# Designing a minibinder against an ester cyclase

The target was an ester cyclase from a Chloroflexota bacterium.

Target sequence: MSDLTSRNKALMRRVYEELWNQARASQAVEIFDRPQGVERFVSQFLSSFPDLQHTIEEMIAEDDRVAVRFSARGTHTGQWLHFAPTGLSIQYTGVTLARFARDKIIAHETWWDKAGLMEQIMGGKQ

Starting minibinder sequence: DDDSSSSLLSSLPPSMLKKIAEKFPDVANSNLEFYRPPFSSDDDDDDDDDKPAFSFKALLKPLLR

A model of the two together, with the target as the first chain:
């Protein structure tokens, strides 16, 4: 009865453990029904923060939906937006929502503390 | 019938929204920025404004005590 939610949670864990934490953006093809945008974003973001590590702080699943509260930590060693690498340690938090069908993520959205990350890079550590 | 601003957050079952408000309280009180990756492999050439009508905080506020 909750086998579906267990499988969906396992797929969601793979996003963080494989794509992000092991820098395997090409694995998006196994998890997302439309992987190209995800693969591109993960690859580009990791070029800015190559050691980025995500932690799943909470995960809830209901019906065909999963919600994750995550945190991430890394080092700003590549170009990000208009910011040249600073070498600063950074961290941020967020929530990702995903909808599943056919053992794939078919829709997903993230809300994250981008302004906080920018503030850290621009001068939070002087 | 207002799909013009629908998002996954606004379409969650009410029970799930309540769990998010209860279990994610620090995030629910933050001004988070929306991000959704493009659906296609085409570049997103200045399309526009797929962002939802409501922020994360605003959608959860009625569920917080």

All structures and effects on binding described here were computed predictions, presumably sensible estimates but never measured.

## 1. Leu8 to Glu and Glu33 to Trp

Changing binder Leu8 to Glu and Glu33 to Trp had a negative predicted effect. Leu8 had rested against target Leu97, Ala98 and Ala107 through Glu109, while Glu33 had formed a salt bridge with target Lys114. The mutant could not be placed reliably and was dropped. A carboxylate may have suited the leucine's partly nonpolar site poorly, but neither mutation was tested alone.

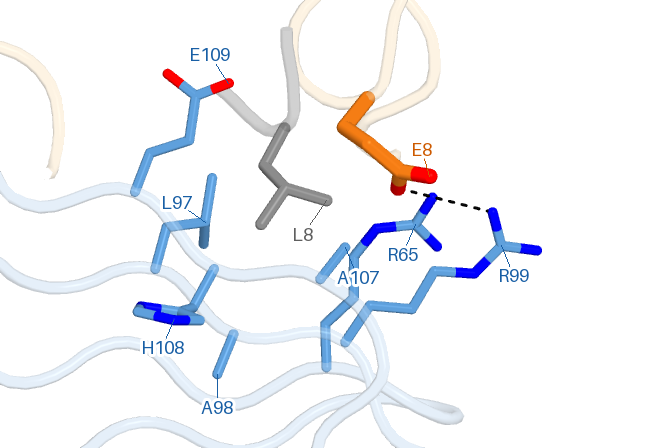
Leu8 to Glu, with the old side chain gray, the new one orange and target residues, including Leu97, Ala107 and Glu109, blue. Only one of the repeated predictions is pictured each time, with dashes for its possible hydrogen bonds; the discussion ignores those that don't recur across predictions.

## 2. Glu33 to Ala

For Glu33 to Ala, the predicted effect was neutral, and the starting design stayed. This loop residue lost its salt bridge to target Lys114 but still touched it, and kept its backbone hydrogen bond with target Trp112. The charge therefore seemed dispensable.

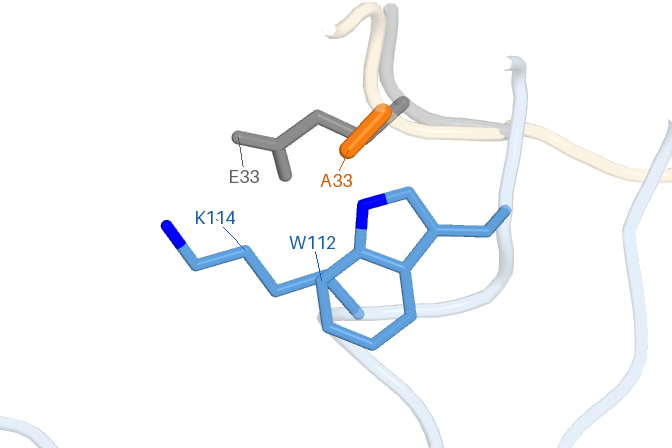
Glu33 to Ala beside target Trp112 and Lys114.

## 3. Phe39 to Leu

Phe39 to Leu, in the binder's first strand, made no appreciable predicted difference and was not kept. Both side chains lay against target Arg34, a contact that apparently needed no aromatic ring.

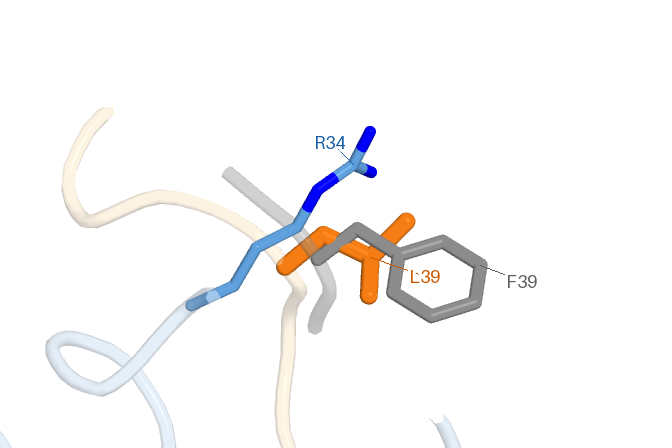
Phe39 to Leu next to target Arg34.

## 4. Leu12 to Phe and Asp48 to Phe

The predicted effect of two loop mutations, Leu12 to Phe and Asp48 to Phe, was positive, making this mutant the best design so far. Like the leucine, Phe12 touched target Arg65 and Leu97, while position 48 had no lasting contact before or after. Target Trp111 exchanged binder Leu9 for Leu59 as a partner. The larger ring at position 12 may have covered its site better, but its contribution was not isolated.

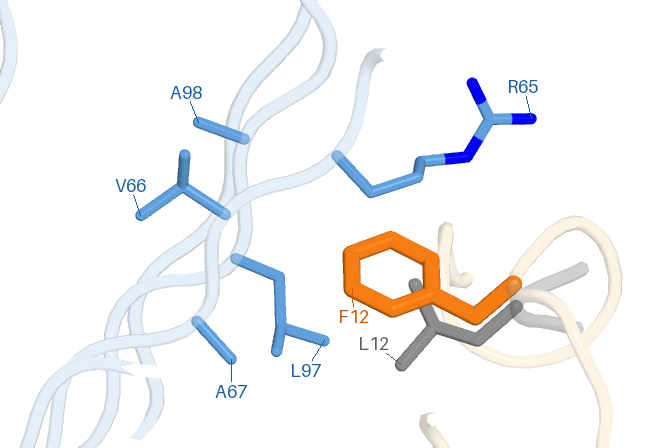
Leu12 to Phe near target Arg65, Val66 and Leu97.

## 5. Leu32 to Lys

Leu32 to Lys had a positive predicted effect and was carried forward. The loop leucine had leaned on target Trp111, Trp112 and Asp113. Lysine kept only Asp113, now with a salt bridge, so charge pairing plausibly helped.

The adjoining binder strand also adjusted: Tyr35 gained a backbone hydrogen bond with target Trp112, and Arg36 reached target Trp111. Binder Ser7 and Phe39 let go of target Glu109 and Arg34, respectively.

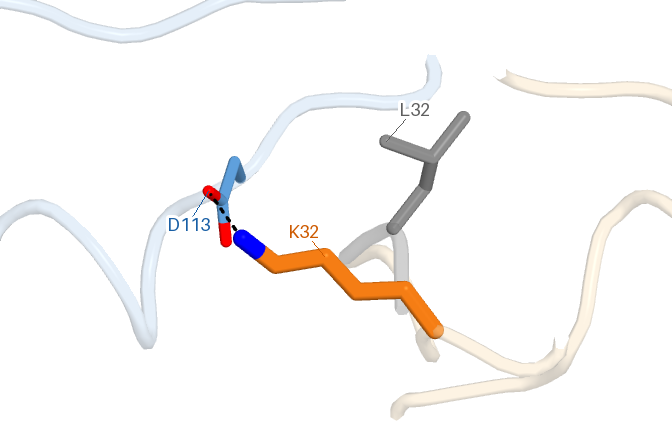
Leu32 to Lys beside target Asp113, with the old binder overlaid on the new pose.

## 6. Val27 to Ile

With Val27 to Ile in the second helix, the predicted effect was neutral, so valine stayed. Either residue touched target Val95, but binder Phe56 lost its own contact there. The extra carbon seemed to offer no net benefit.

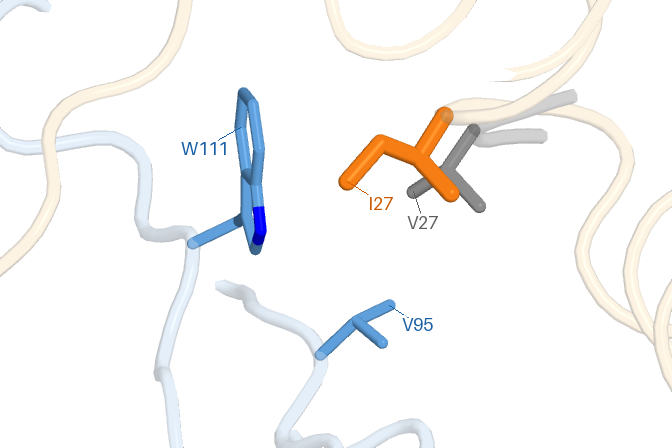
Val27 to Ile near target Val95 and Trp111.

## 7. Ser11 to Phe and Phe56 to His

Together, Ser11 to Phe and Phe56 to His had a strongly negative predicted effect. The Ser11 backbone had hydrogen-bonded to target Arg65, and Phe56, in the third helix, had covered target Val95 and Trp111. Polar histidine may have matched that hydrophobic patch poorly, or the new bulk at position 11 may have disturbed its loop. Without a trustworthy pose for the mutant, the cause remained open.

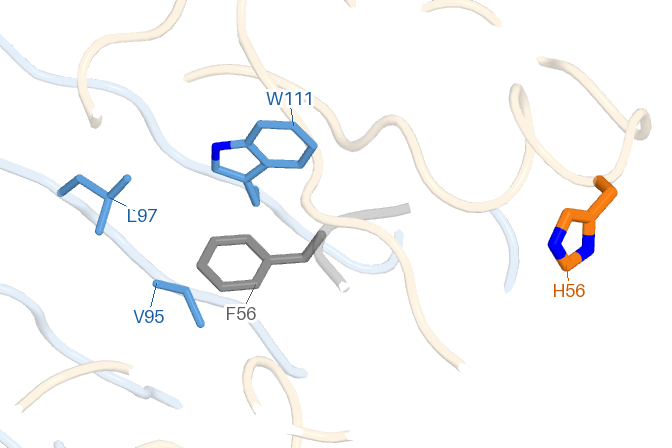
Phe56 to His near target Val95, Leu97 and Trp111, with the mutant overlaid on the earlier pose.

## 8. Asp26 to Gln and Arg36 to Leu

Combining Asp26 to Gln with Arg36 to Leu gave a negative predicted effect. Asp26 had only grazed target Arg69, and glutamine found no stable partner. In the binder strand, Leu36 still met target Trp111 but lost the arginine's packing and salt bridge with target Glu109. That was the more visible loss, though either mutation could have been responsible.

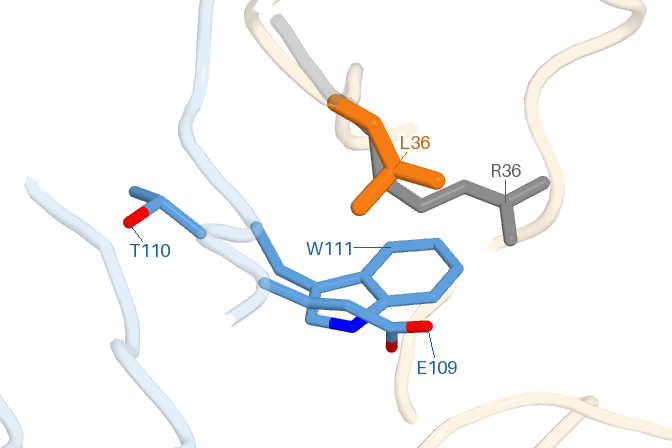
Arg36 to Leu alongside target Glu109, Thr110 and Trp111.

## 9. Phe34 to Met

The predicted effect of Phe34 to Met was neutral, and phenylalanine was retained. From the first strand, methionine still reached target Trp111 and Trp112, though no longer Asp113. A flexible hydrophobic chain seemed an adequate substitute for the ring.

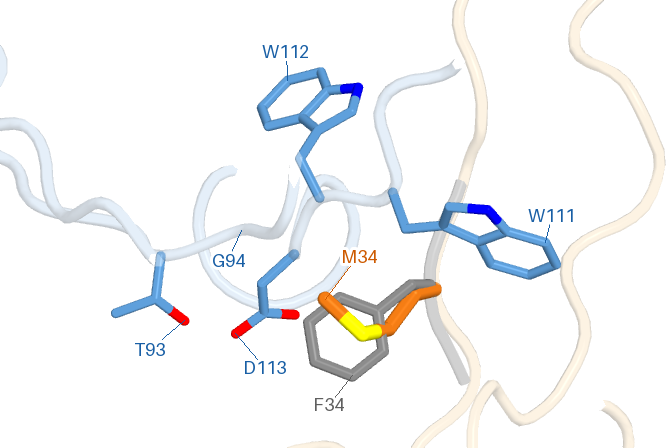
Phe34 to Met beside target Trp111, Trp112 and Asp113.

## 10. Pro13 to Val and Phe24 to Tyr

For Pro13 to Val with Phe24 to Tyr, the predicted effect was strongly negative. Pro13 had merely brushed target Asp63 and Arg65, whereas Phe24, in the loop after the first helix, had nestled among target Glu58, Ala67, Val68, Arg69 and Val95. No dependable binding mode emerged. Burying a hydroxyl could have been costly, as could losing proline's backbone restraint.

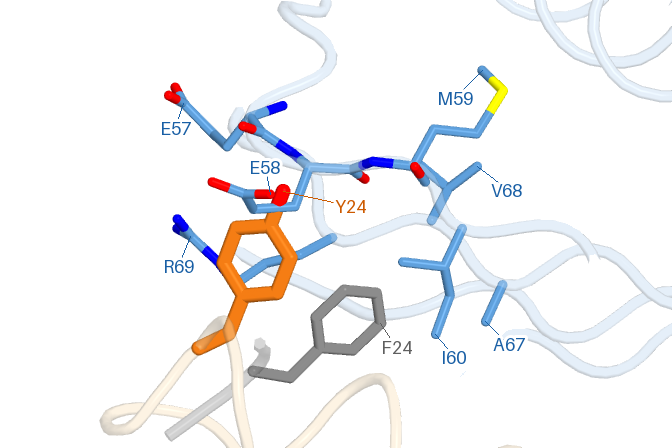
Phe24 to Tyr near target Glu58, Ile60, Ala67 and Arg69, with the mutant overlaid on the earlier pose.

## 11. Pro37 to Val and Pro38 to Ser

Pro37 to Val and Pro38 to Ser had a positive predicted effect, and both entered the best design so far. Val37 kept contact with target Phe41 and Trp112 and formed a backbone hydrogen bond with target Thr110. Ser38 lightly touched target His108, where Pro38 had made no consistent contact. Proline lacks an amide hydrogen, so replacing the pair probably improved strand pairing.

Elsewhere, binder Ser7 regained target Glu109 and binder Phe48 reached target Phe41, although binder Arg36 lost its salt bridge.

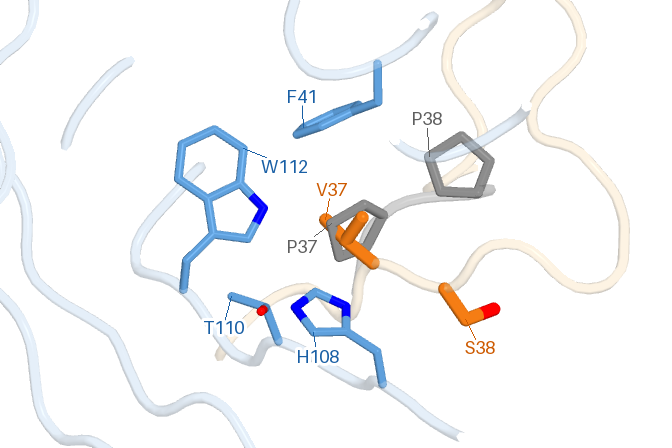
Pro37 to Val and Pro38 to Ser near target Phe41, His108, Thr110 and Trp112.

## 12. Phe24 to Leu

On its own, Phe24 to Leu had a negative predicted effect. Leucine retained target Glu58, Ile60 and Arg69 but fell short of target Ala67, Val68 and Val95. It apparently underfilled the site, and gains elsewhere, including a salt bridge from binder Asp26 to target Arg69, did not compensate.

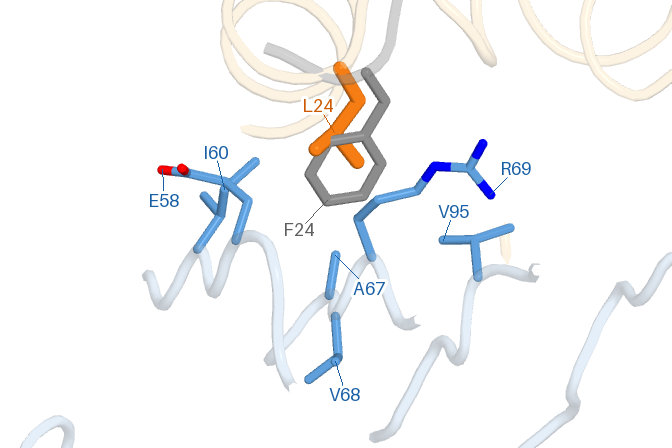
Phe24 to Leu among target Glu58, Ile60, Ala67, Val68, Arg69 and Val95.

## 13. Phe34 to Met

Phe34 to Met recurred in the updated strand, again with a neutral predicted effect, and was not adopted. As before, contact with target Asp113 disappeared while target Trp111 and Trp112 stayed covered, suggesting that the tryptophans were the more important partners.

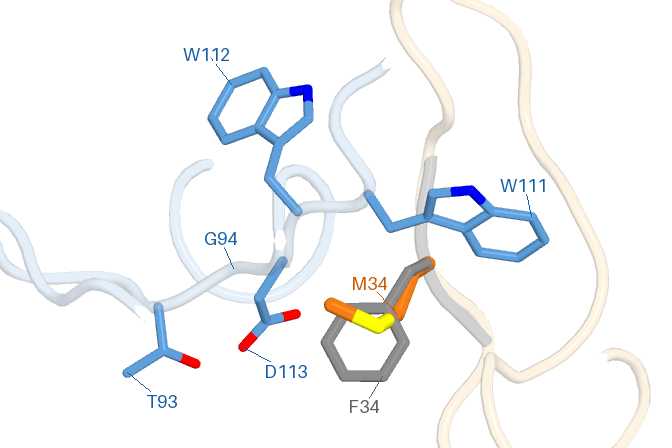
Phe34 to Met with target Trp111, Trp112 and Asp113.

## 14. Phe39 to Asn and Phe56 to Trp

A strongly negative predicted effect followed from Phe39 to Asn plus Phe56 to Trp. Asn39 gained a backbone hydrogen bond with target His108 but gave up the ring's contacts with target Gly37 and Val38. Trp56 kept target Val95 and Trp111 and extended to Leu97. Lost nonpolar coverage at position 39 or crowding at position 56 could each have outweighed the new contacts.

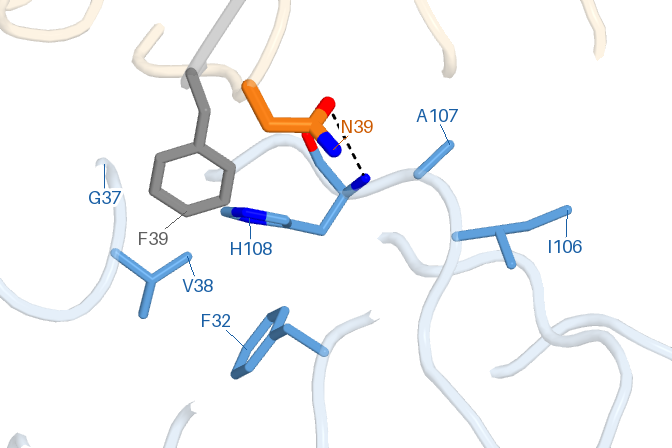
Phe39 to Asn near target Gly37, Val38 and His108.

## 15. Asp50 to Glu

The predicted effect of Asp50 to Glu, in the second strand, was positive, and this mutant became the best design so far. Aspartate had made no persistent target contact. Glutamate formed a salt bridge with target Lys114, probably because its extra methylene brought the same charge within reach. Binder Ser41, Asp45 and Asp46 also engaged target Arg34, while binder Tyr35 left target Ala115.

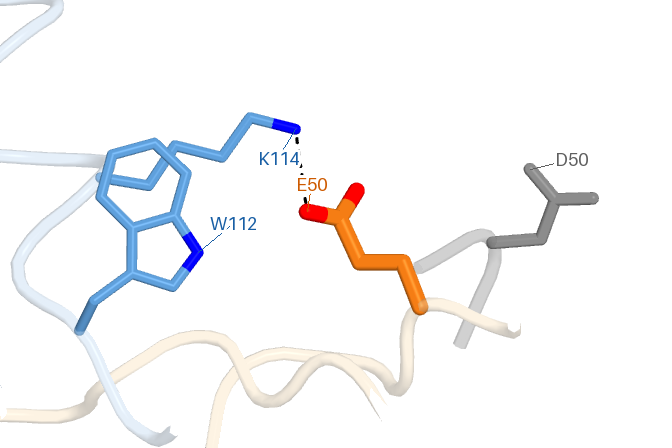
Asp50 to Glu near target Trp112 and Lys114, with the old binder overlaid on the new pose.

## 16. Leu8 to Met and Val27 to Gln

When Leu8 to Met accompanied Val27 to Gln, the predicted effect was negative. Both positions kept their partners, with Met8 adding target Ala98 and Arg99, and Gln27 adding target Arg69. However, binder Phe12 lost target Val66, and binder Lys19 lost its salt bridge to target Glu62. A polar amide against target Val95 may have been unfavorable, but the contacts gave no clear explanation.

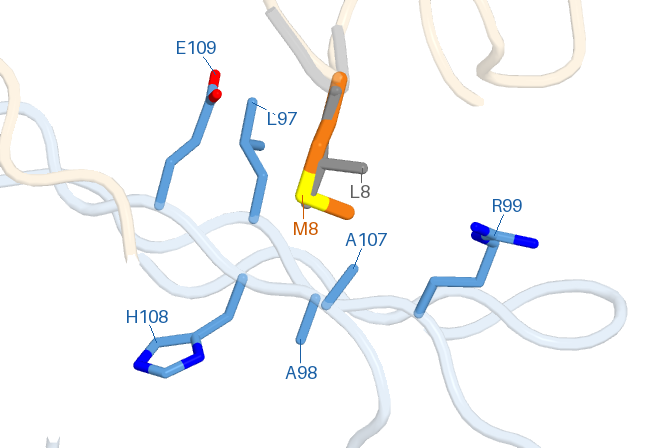
Leu8 to Met among target Leu97, Ala98, Arg99 and Glu109.

## 17. Phe24 to Pro

Phe24 to Pro had a strongly negative predicted effect. Proline held none of the ring's contacts around target Ile60, Ala67 and Val95. The binder's first helix loosened too: Ser15 and Lys19 lost their polar links to target Glu62, and Lys23 left target Ile60. Emptying the site while constraining the backbone probably made this more damaging than leucine.

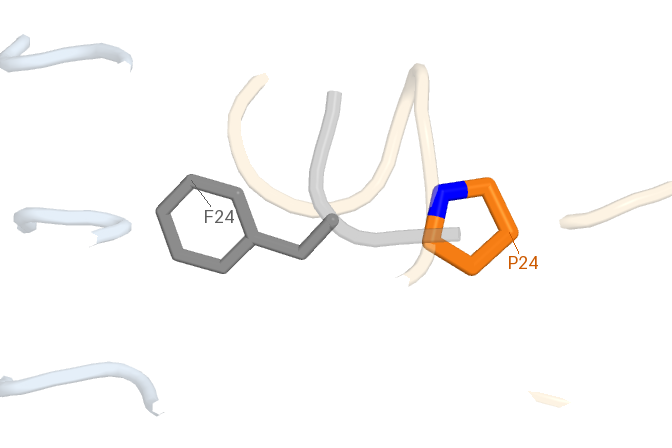
Phe24 to Pro, with the old binder overlaid on the new pose and no target residue close enough to draw.

## 18. Lys19 to Gln

For Lys19 to Gln in the first helix, the predicted effect was neutral, and lysine stayed. Glutamine preserved the contact with target Ile60 without the salt bridge to target Glu62, suggesting that this charge pair contributed little.

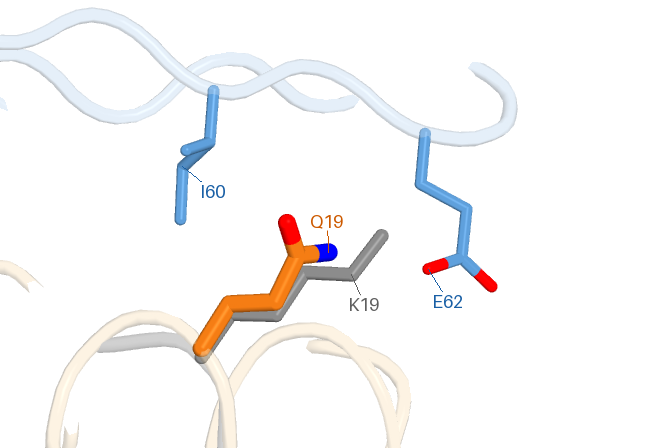
Lys19 to Gln beside target Ile60 and Glu62.

## 19. Ser7 to Asn

Changing Ser7 to Asn produced a negative predicted effect. The loop serine had hydrogen-bonded to target Glu109, which asparagine only skimmed. More distant contacts also vanished, including the backbone hydrogen bond between binder Phe39 and target His108. The longer side chain may have fitted poorly and shifted the binder.

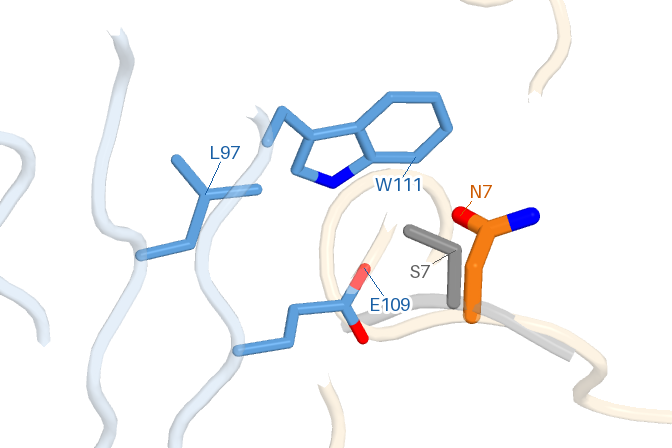
Ser7 to Asn near target Leu97, Glu109 and Trp111.

## The overall best design

Mutant 15 was the overall best, with a strongly positive predicted effect relative to the start and a confidently modelled interface. It carried Leu12 to Phe, Leu32 to Lys, Pro37 to Val, Pro38 to Ser, Asp48 to Phe and Asp50 to Glu.

Final sequence: DDDSSSSLLSSFPPSMLKKIAEKFPDVANSNKEFYRVSFSSDDDDDDFDEKPAFSFKALLKPLLR

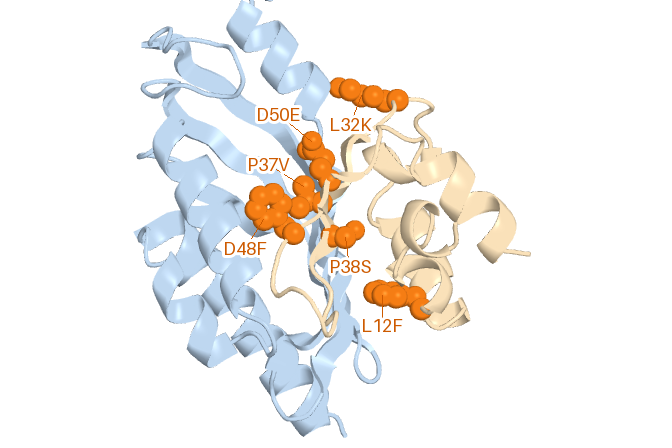
The whole final complex, with the target pale blue, the binder pale orange and side chains that differ from the start as orange spheres.

## What this target wanted from a binder

The predictions favored hydrophobic coverage of the target's strands. The clearest case was binder Phe24 against target Ile60, Ala67 and Val95. Binder Leu8 and Phe12 covered target Leu97, Val27 and Phe56 met target Val95, and Phe34 lay against target Trp111 and Trp112. Nonpolar substitutes were tolerated at binder positions 27 and 34 and, in the starting design, at 39.

They also favored a proline-free binder strand, with Tyr35, Val37 and Phe39 pairing through their backbones with target Trp112, Thr110 and His108. The preferred polar side chains were binder Lys32 for target Asp113, Glu50 for target Lys114 and the small Ser7 for target Glu109. Salt bridges from binder positions 19 and 33 appeared optional.

The predictions argued against leucine or proline at binder position 24 and asparagine at 7. Less certainly, because these came in paired mutations, they disfavored replacing Leu8, Arg36 or Phe56, adding a hydroxyl to Phe24, and putting polar amides at positions 27 or 39.